The target is a YozE SAM-like domain-containing protein from Eubacterium, or possibly one domain of it: MGEKVLFKEWLCARYSGDASYFGDLAKDVAEDKGFPDDGSADDFISYIESQGASEEALKVMSDAYALFMKGDN

The starting binder is a nanobody (VHH) of 123 residues: EVQLLESGGGEVQPGGSLRLSCAASGFTVSTNIMSWYRQAPGKQREWVSTIFIAGGTQYAESVKGRFTISRDNAKNTLYLQMSSLRAEDTAVYYCAKFVIVTTGGVDTNYFYWGQGTLVTVKP

Modelled complex:
Amino acid sequence: MGEKVLFKEWLCARYSGDASYFGDLAKDVAEDKGFPDDGSADDFISYIESQGASEEALKVMSDAYALFMKGDN
Amino acid sequence: EVQLLESGGGEVQPGGSLRLSCAASGFTVSTNIMSWYRQAPGKQREWVSTIFIAGGTQYAESVKGRFTISRDNAKNTLYLQMSSLRAEDTAVYYCAKFVIVTTGGVDTNYFYWGQGTLVTVKP
Repeated sequence: MGEKVLFKEWLCARYSGDASYFGDLAKDVAEDKGFPDDGSADDFISYIESQGASEEALKVMSDAYALFMKGDN
Repeated sequence: EVQLLESGGGEVQPGGSLRLSCAASGFTVSTNIMSWYRQAPGKQREWVSTIFIAGGTQYAESVKGRFTISRDNAKNTLYLQMSSLRAEDTAVYYCAKFVIVTTGGVDTNYFYWGQGTLVTVKP
């Protein structure tokens, strides 16, 4: 039955070990003990921004969340 | 306000090439996730390609190696370069802007769509 998948869980399951900027993000997220387990796009963006994320990292996070929301593999 | 105007469609022989354009207004293409979709007669609209804000690209398996999505920030325009065209590529092609809206901590999403441009690959 359809259980809701959290963004962090989806990202790490799908892209861990992947040679892409989504794979790099998944690694960073998995290693960040403070990364929110659940939230909106704004929550995740605000969090990494507060941690000093570069403009490129903000773009990658935004892209990853949008991919998650689209529901495409 | 937000407008997407596709062009470049037409008739082409098998194996031929076309470049589709999507002129955008009311927003900046390079700071938004942009996609191409297509709809063949009698079929549901299907995803073709996406270009992400960071510049990454993704393609449907059926078009990999034949189609290239790109954008020109100076012209605020999205492109789809199509090559090695086949009869099954015949469809109306749509430019799409993906939007996420957060209200009260809840995310919802929708697309802005262009009017479409027809590509016909002749036998």

The site is mostly helical, centered on the target's stretch from Lys59 to Lys70, with Phe22, Ser40 and Ala41 nearby. Numbering runs sequentially along each chain and follows no antibody scheme. All structures and outcomes here come from computational predictions of the complex, and none is measured.

In the starting model, the binder's CDR2 (Phe52, Ile53 and Ala54) gathers around target Asp63, which hydrogen-bonds to the loop's backbone. CDR3 (Phe98, Ile100, Asp107 and Asn109) covers target Met69 and its neighbors. Ile33 of CDR1 rests on target Ala66, and framework Tyr37 forms a hydrogen bond with target Lys70.

## Mutant 1: Ala54 to glutamate

The starting design is the first baseline, and this mutant gives it glutamate in place of Ala54. The alanine lies against target Tyr21 and hydrogen-bonds to Asp63 through its backbone. The mutant is a much poorer predicted binder and is set aside. It has no reliable pose, but a new negative charge so near the target's Asp63 is plausibly repelled.

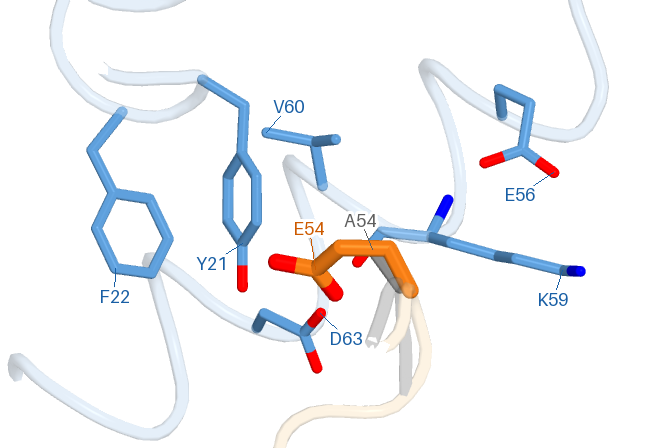
Glutamate (orange) in place of Ala54 (gray), laid onto the earlier pose, with target residues including Tyr21, Glu56 and Asp63 in blue. The close-ups each come from a single predicted structure, whose polar contacts are dashed; the description keeps to bonds found in a majority of the models.

## Mutant 2: Phe52 to tryptophan

Tryptophan in place of Phe52 enlarges a CDR2 ring that sits against target Phe22, Asp63 and Leu67. The result is expected to be a weaker binder, so the baseline stands. The model cannot place it with confidence; the indole may be too bulky for this patch.

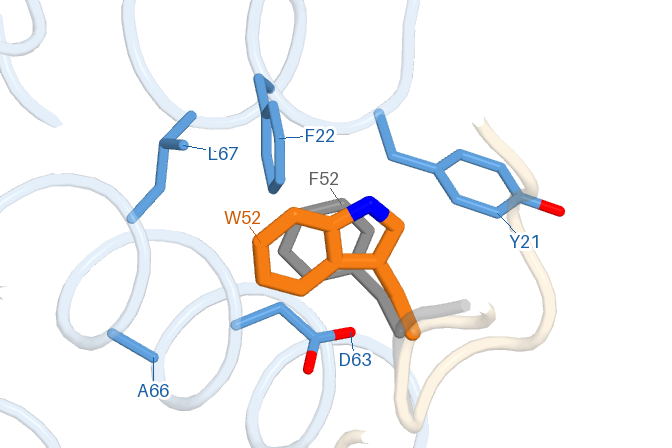
Tryptophan in place of Phe52, with target Phe22, Asp63 and Leu67.

## Mutant 3: Gln58 to tyrosine

Gln58 of CDR2 only grazes target Tyr15, Phe22 and Leu67. With tyrosine in place of Gln58, the nanobody is a poorer predicted binder, and glutamine stays. An aromatic ring might seem suited to these neighbors, but no dependable pose emerges to explain the loss.

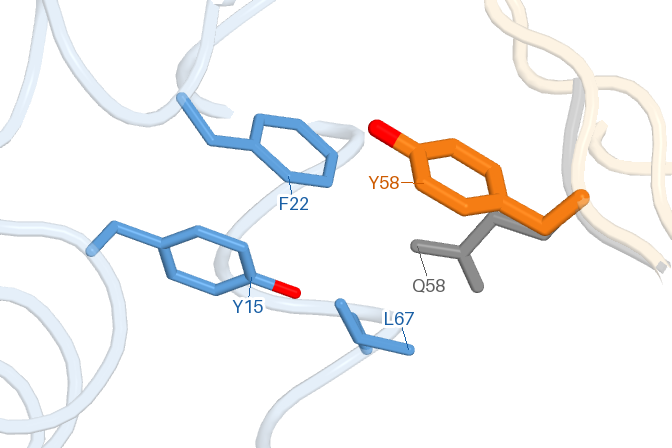
Tyrosine in place of Gln58, with target Tyr15, Phe22 and Leu67.

## Mutant 4: Phe52 to leucine

Leucine in place of Phe52 exchanges the ring on target Phe22, Asp63 and Leu67 for a smaller, branched side chain. This mutant is a better predicted binder and becomes the baseline. Leucine keeps the same partners, while binder Ala54 loses its contact with target Tyr21. The likely gain is in fit, with leucine covering the nonpolar Phe22 and Leu67 more comfortably than a rigid ring does.

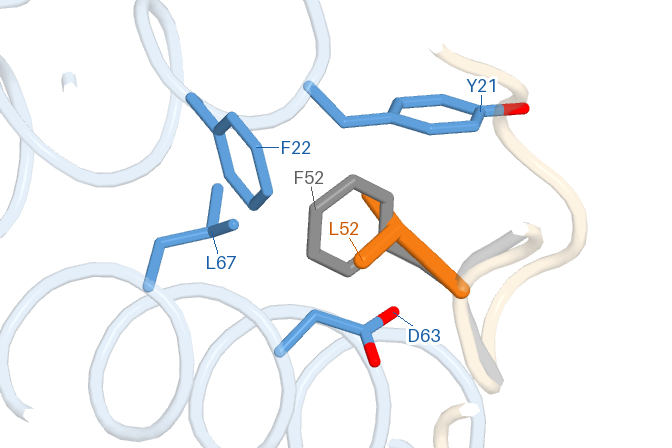
Leucine in place of Phe52, with target Tyr21, Phe22, Asp63 and Leu67.

## Mutant 5: Leu52 to glutamate

Glutamate in place of Leu52 puts an acid where the binder meets target Phe22, Asp63 and Leu67. The prediction is for a far weaker binder, and leucine is kept. No trustworthy pose results. Burying a carboxylate against nonpolar side chains is probably costly, more so with an aspartate alongside.

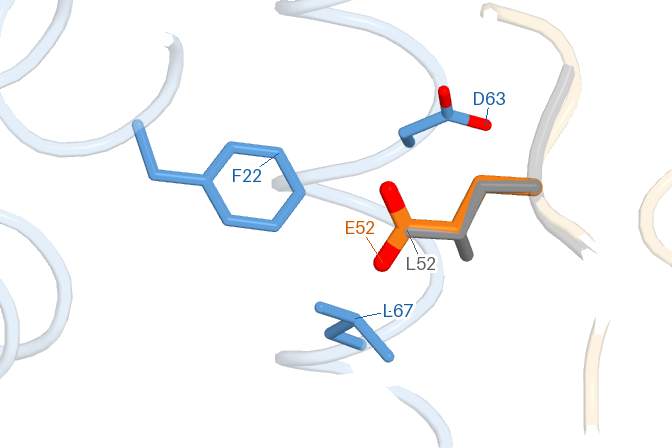
Glutamate in place of Leu52, laid onto the earlier pose beside target Phe22, Asp63 and Leu67.

## Mutant 6: Leu52 to lysine

Lysine in place of Leu52 offers a positive charge to the leucine's target partners, Phe22, Asp63 and Leu67. It makes a much poorer predicted binder, leaving the baseline unchanged. Its contacts are uncertain, but any salt bridge to Asp63 apparently cannot make up for setting a charge on a largely hydrophobic patch.

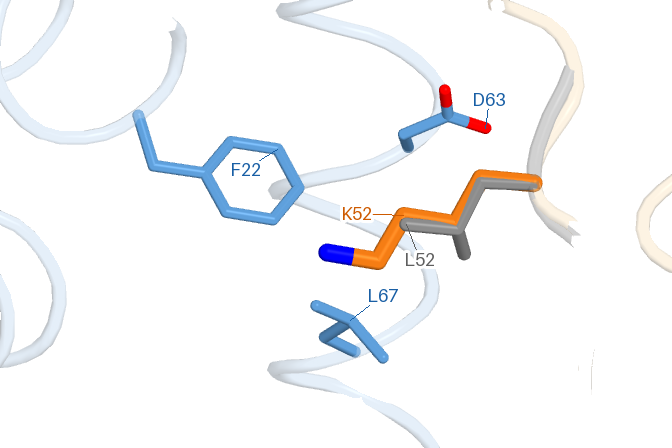
Lysine in place of Leu52, laid onto the earlier pose beside target Phe22, Asp63 and Leu67.

## Mutant 7: Ile100 to valine

In CDR3, Ile100 lies across target Tyr65, Ala66 and Met69, and valine in place of Ile100 shortens it by one carbon. The mutant is expected to be a weaker binder and is dropped. Its placement is unclear, though valine may simply fall short of the surface that isoleucine reaches.

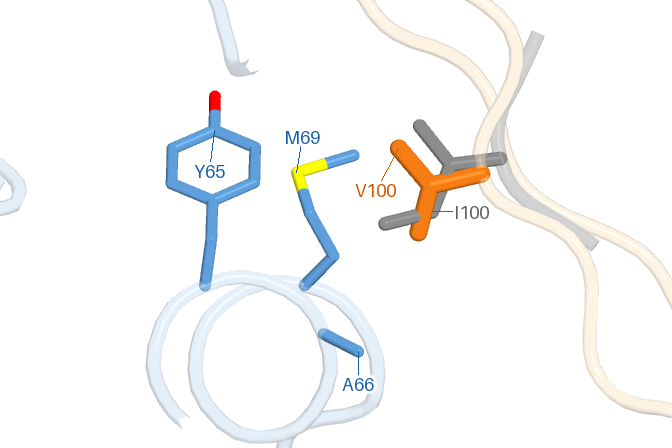
Valine in place of Ile100, with target Tyr65, Ala66 and Met69.

## Mutant 8: Phe98 to proline

This mutant has proline in place of Phe98, the CDR3 residue that rests on target Ala66, Met69 and Lys70. It is a far poorer predicted binder, so phenylalanine remains. The model finds no convincing arrangement. Proline removes both the aromatic ring and a backbone NH, so lost packing, a distorted loop or both could be responsible.

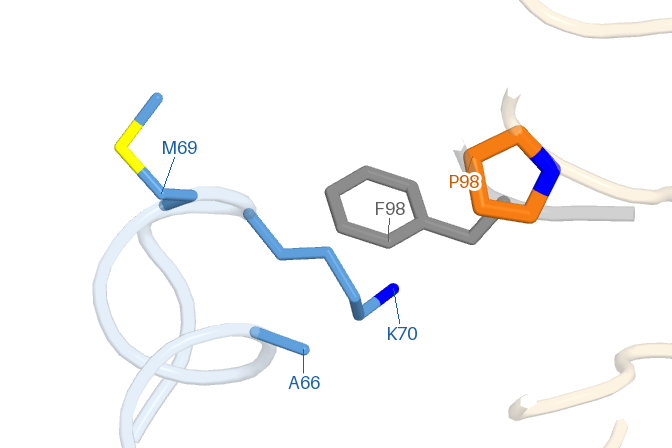
Proline in place of Phe98, laid onto the earlier pose beside target Ala66, Met69 and Lys70.

## Mutant 9: Leu52 to asparagine

Asparagine in place of Leu52 presents a neutral amide of similar size to target Phe22, Asp63 and Leu67. A much weaker binder is expected, and the baseline keeps leucine. Although the pose is unresolved, the comparison with glutamate and lysine suggests that polarity is costly here even without a charge.

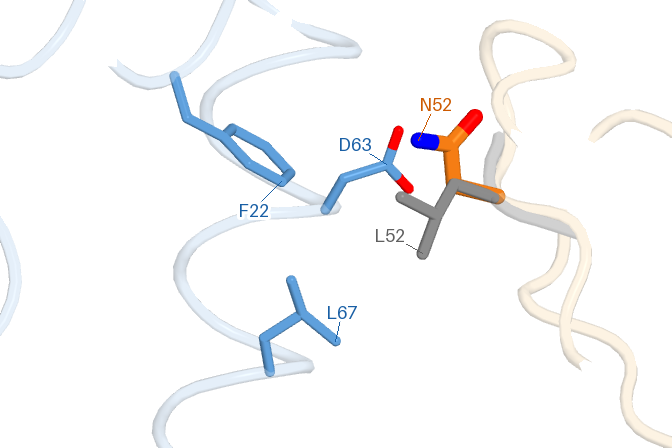
Asparagine in place of Leu52, laid onto the earlier pose beside target Phe22, Asp63 and Leu67.

## Mutant 10: Ile100 to leucine

Leucine in place of Ile100 moves the branch point of the side chain that touches target Tyr65, Ala66 and Met69. The mutant is a much poorer predicted binder and is not carried forward. It yields no reliable contacts. Since leucine matches isoleucine in size yet fares worse than valine, branching at the beta carbon may matter, either for fit or for the shape of CDR3.

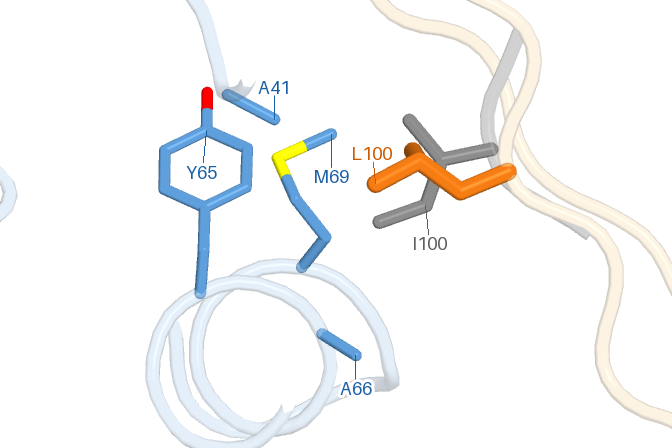
Leucine in place of Ile100, with target Ala41, Tyr65, Ala66 and Met69.

## Mutant 11: Ile33 to valine

Valine in place of Ile33 takes one carbon from the CDR1 side chain resting on target Ala66. This gives a better predicted binder, and Val33 joins Leu52 in the baseline. Valine makes only glancing contact with target Asp63 and Ala66, so added packing does not explain the gain. A smaller residue may let the surrounding loops settle more easily on the helix.

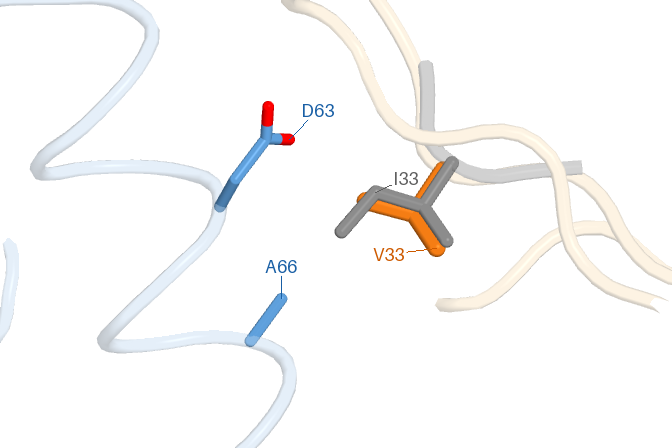
Valine in place of Ile33, with target Asp63 and Ala66.

## Mutant 12: Phe111 to aspartate

Phe111 of CDR3 leans on target Lys70. With aspartate in place of Phe111, the nanobody is expected to be a stronger binder, and the replacement enters the baseline. The aspartate only brushes Lys70, and binder Ile100 loses contact with target Met69. Attraction to the lysine's positive charge is a plausible reason for the gain, although no salt bridge is seen.

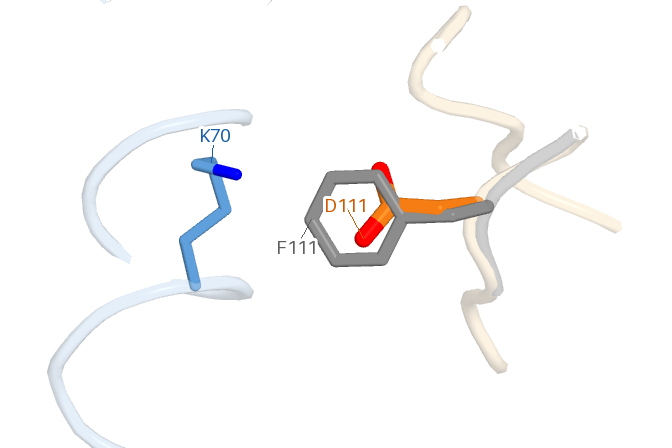
Aspartate in place of Phe111, with target Lys70.

## Mutant 13: Phe98 to glutamate

Glutamate in place of Phe98 substitutes an acid for the ring that spans target Ala66, Met69 and Lys70. The outcome is a far poorer predicted binder, and the baseline holds. No credible pose is found. As with proline, the loss of a broad nonpolar surface probably matters, and the nearby lysine does not appear to compensate.

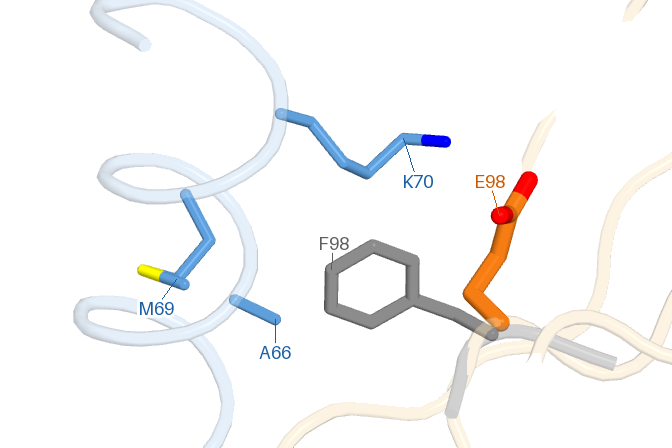
Glutamate in place of Phe98, laid onto the earlier pose beside target Ala66, Met69 and Lys70.

## Mutant 14: Ile100 to arginine

In the current baseline, Ile100 sits against target Tyr65. Arginine in place of Ile100 is expected to make a much weaker binder, so isoleucine stays. The complex is too uncertain to read, but a long, charged side chain seems ill suited to a position sensitive even to changes among aliphatic residues.

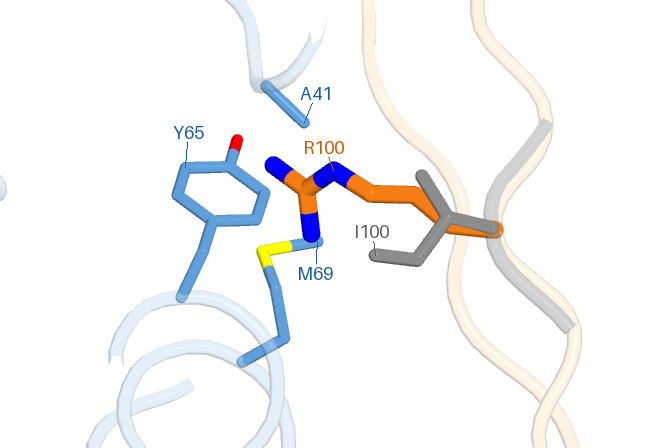
Arginine in place of Ile100, laid onto the earlier pose beside target Ala41, Tyr65 and Met69.

## Mutant 15: Val33 to tryptophan

Tryptophan in place of Val33 puts a large ring where valine just reaches target Asp63 and Ala66. The mutant is a poorer predicted binder, and valine is retained. Tryptophan lies against target Ser62 and Ala66 and hydrogen-bonds to Asp63, while binder Ile100 regains target Met69. However, binder Ile53 and Phe98 lose their packing against target Asp63 and Met69, respectively. The bulky ring seems to gain its contacts at the expense of more useful ones nearby.

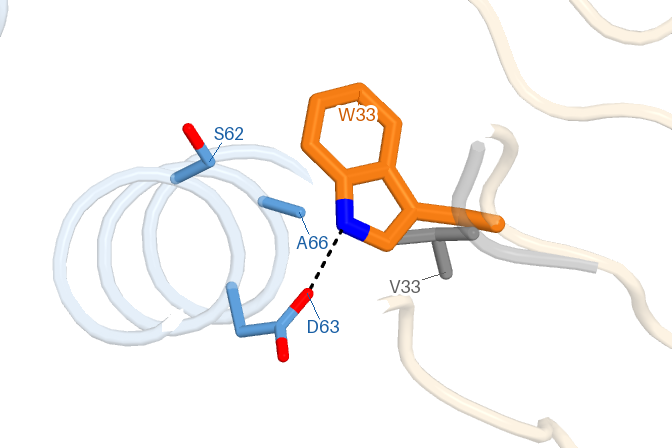
Tryptophan in place of Val33, with target Ser62, Asp63 and Ala66.

## Mutant 16: Leu52 to methionine

Methionine in place of Leu52 brings an unbranched, nonpolar chain to the position touching target Phe22, Asp63 and Leu67. A weaker binder is predicted, and the baseline is unchanged. Methionine keeps Asp63 and Leu67 but loses Phe22. Hydrophobicity alone thus appears insufficient, and leucine's shape probably covers the patch better.

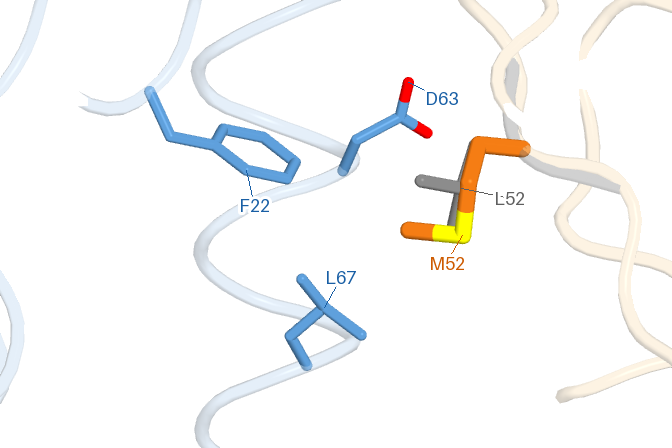
Methionine in place of Leu52, with target Phe22, Asp63 and Leu67.

## Mutant 17: Asp111 to glycine

Glycine in place of Asp111 removes the side chain in light contact with target Lys70. This mutant is a poorer predicted binder, so aspartate is kept. The nanobody adopts a different pose, with a hydrogen bond between the backbones of its Gly111 and target Glu3. Lost charge or added flexibility could be the cause, but the shift makes a local explanation doubtful.

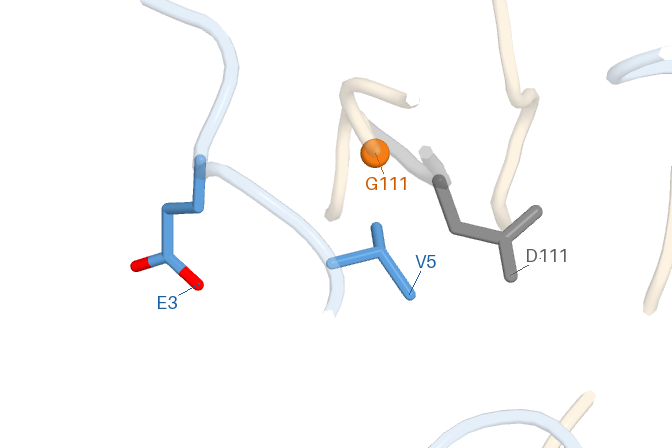
Glycine in place of Asp111, with the earlier binder laid onto the new pose beside target Glu3 and Val5.

## The resulting design

The best design is mutant 12, which carries valine in place of Ile33, leucine in place of Phe52 and aspartate in place of Phe111. It is a far better predicted binder than the starting nanobody, though confidence in its modelled interface is only moderate.

Its sequence is: EVQLLESGGGEVQPGGSLRLSCAASGFTVSTNVMSWYRQAPGKQREWVSTILIAGGTQYAESVKGRFTISRDNAKNTLYLQMSSLRAEDTAVYYCAKFVIVTTGGVDTNYDYWGQGTLVTVKP

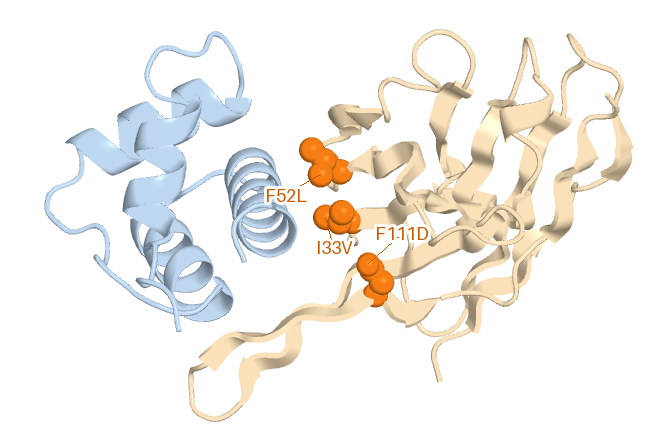
The whole final complex, with the target in pale blue, the binder in pale orange and the side chains that differ from the start as orange spheres.

## What the target wants from a binder

The predictions favor well-fitted nonpolar side chains at binder positions 52, 98 and 100. Leucine is the best residue tried at 52, against target Phe22, Asp63 and Leu67. Phenylalanine at 98 covers target Ala66, Met69 and Lys70, though it is compared only with proline and glutamate. Isoleucine at 100, on target Tyr65, is preferred even to its close relatives.

Around this core, the models favor a small valine at 33 and an aspartate at 111, near target Lys70. They also retain hydrogen bonds from the backbone of binder Ile53 and Ala54 to target Asp63, from binder Tyr37 to target Lys70, and from binder Asp107 to target Tyr65 and the Ala41 backbone. No mutant isolates the worth of those bonds.

The predictions weigh most heavily against polar or charged residues at 52, glutamate at 54, proline or glutamate at 98, and leucine or arginine at 100. Added aromatic bulk at 33, 52 or 58 also lowers predicted binding, so a new contact is best judged together with what it displaces.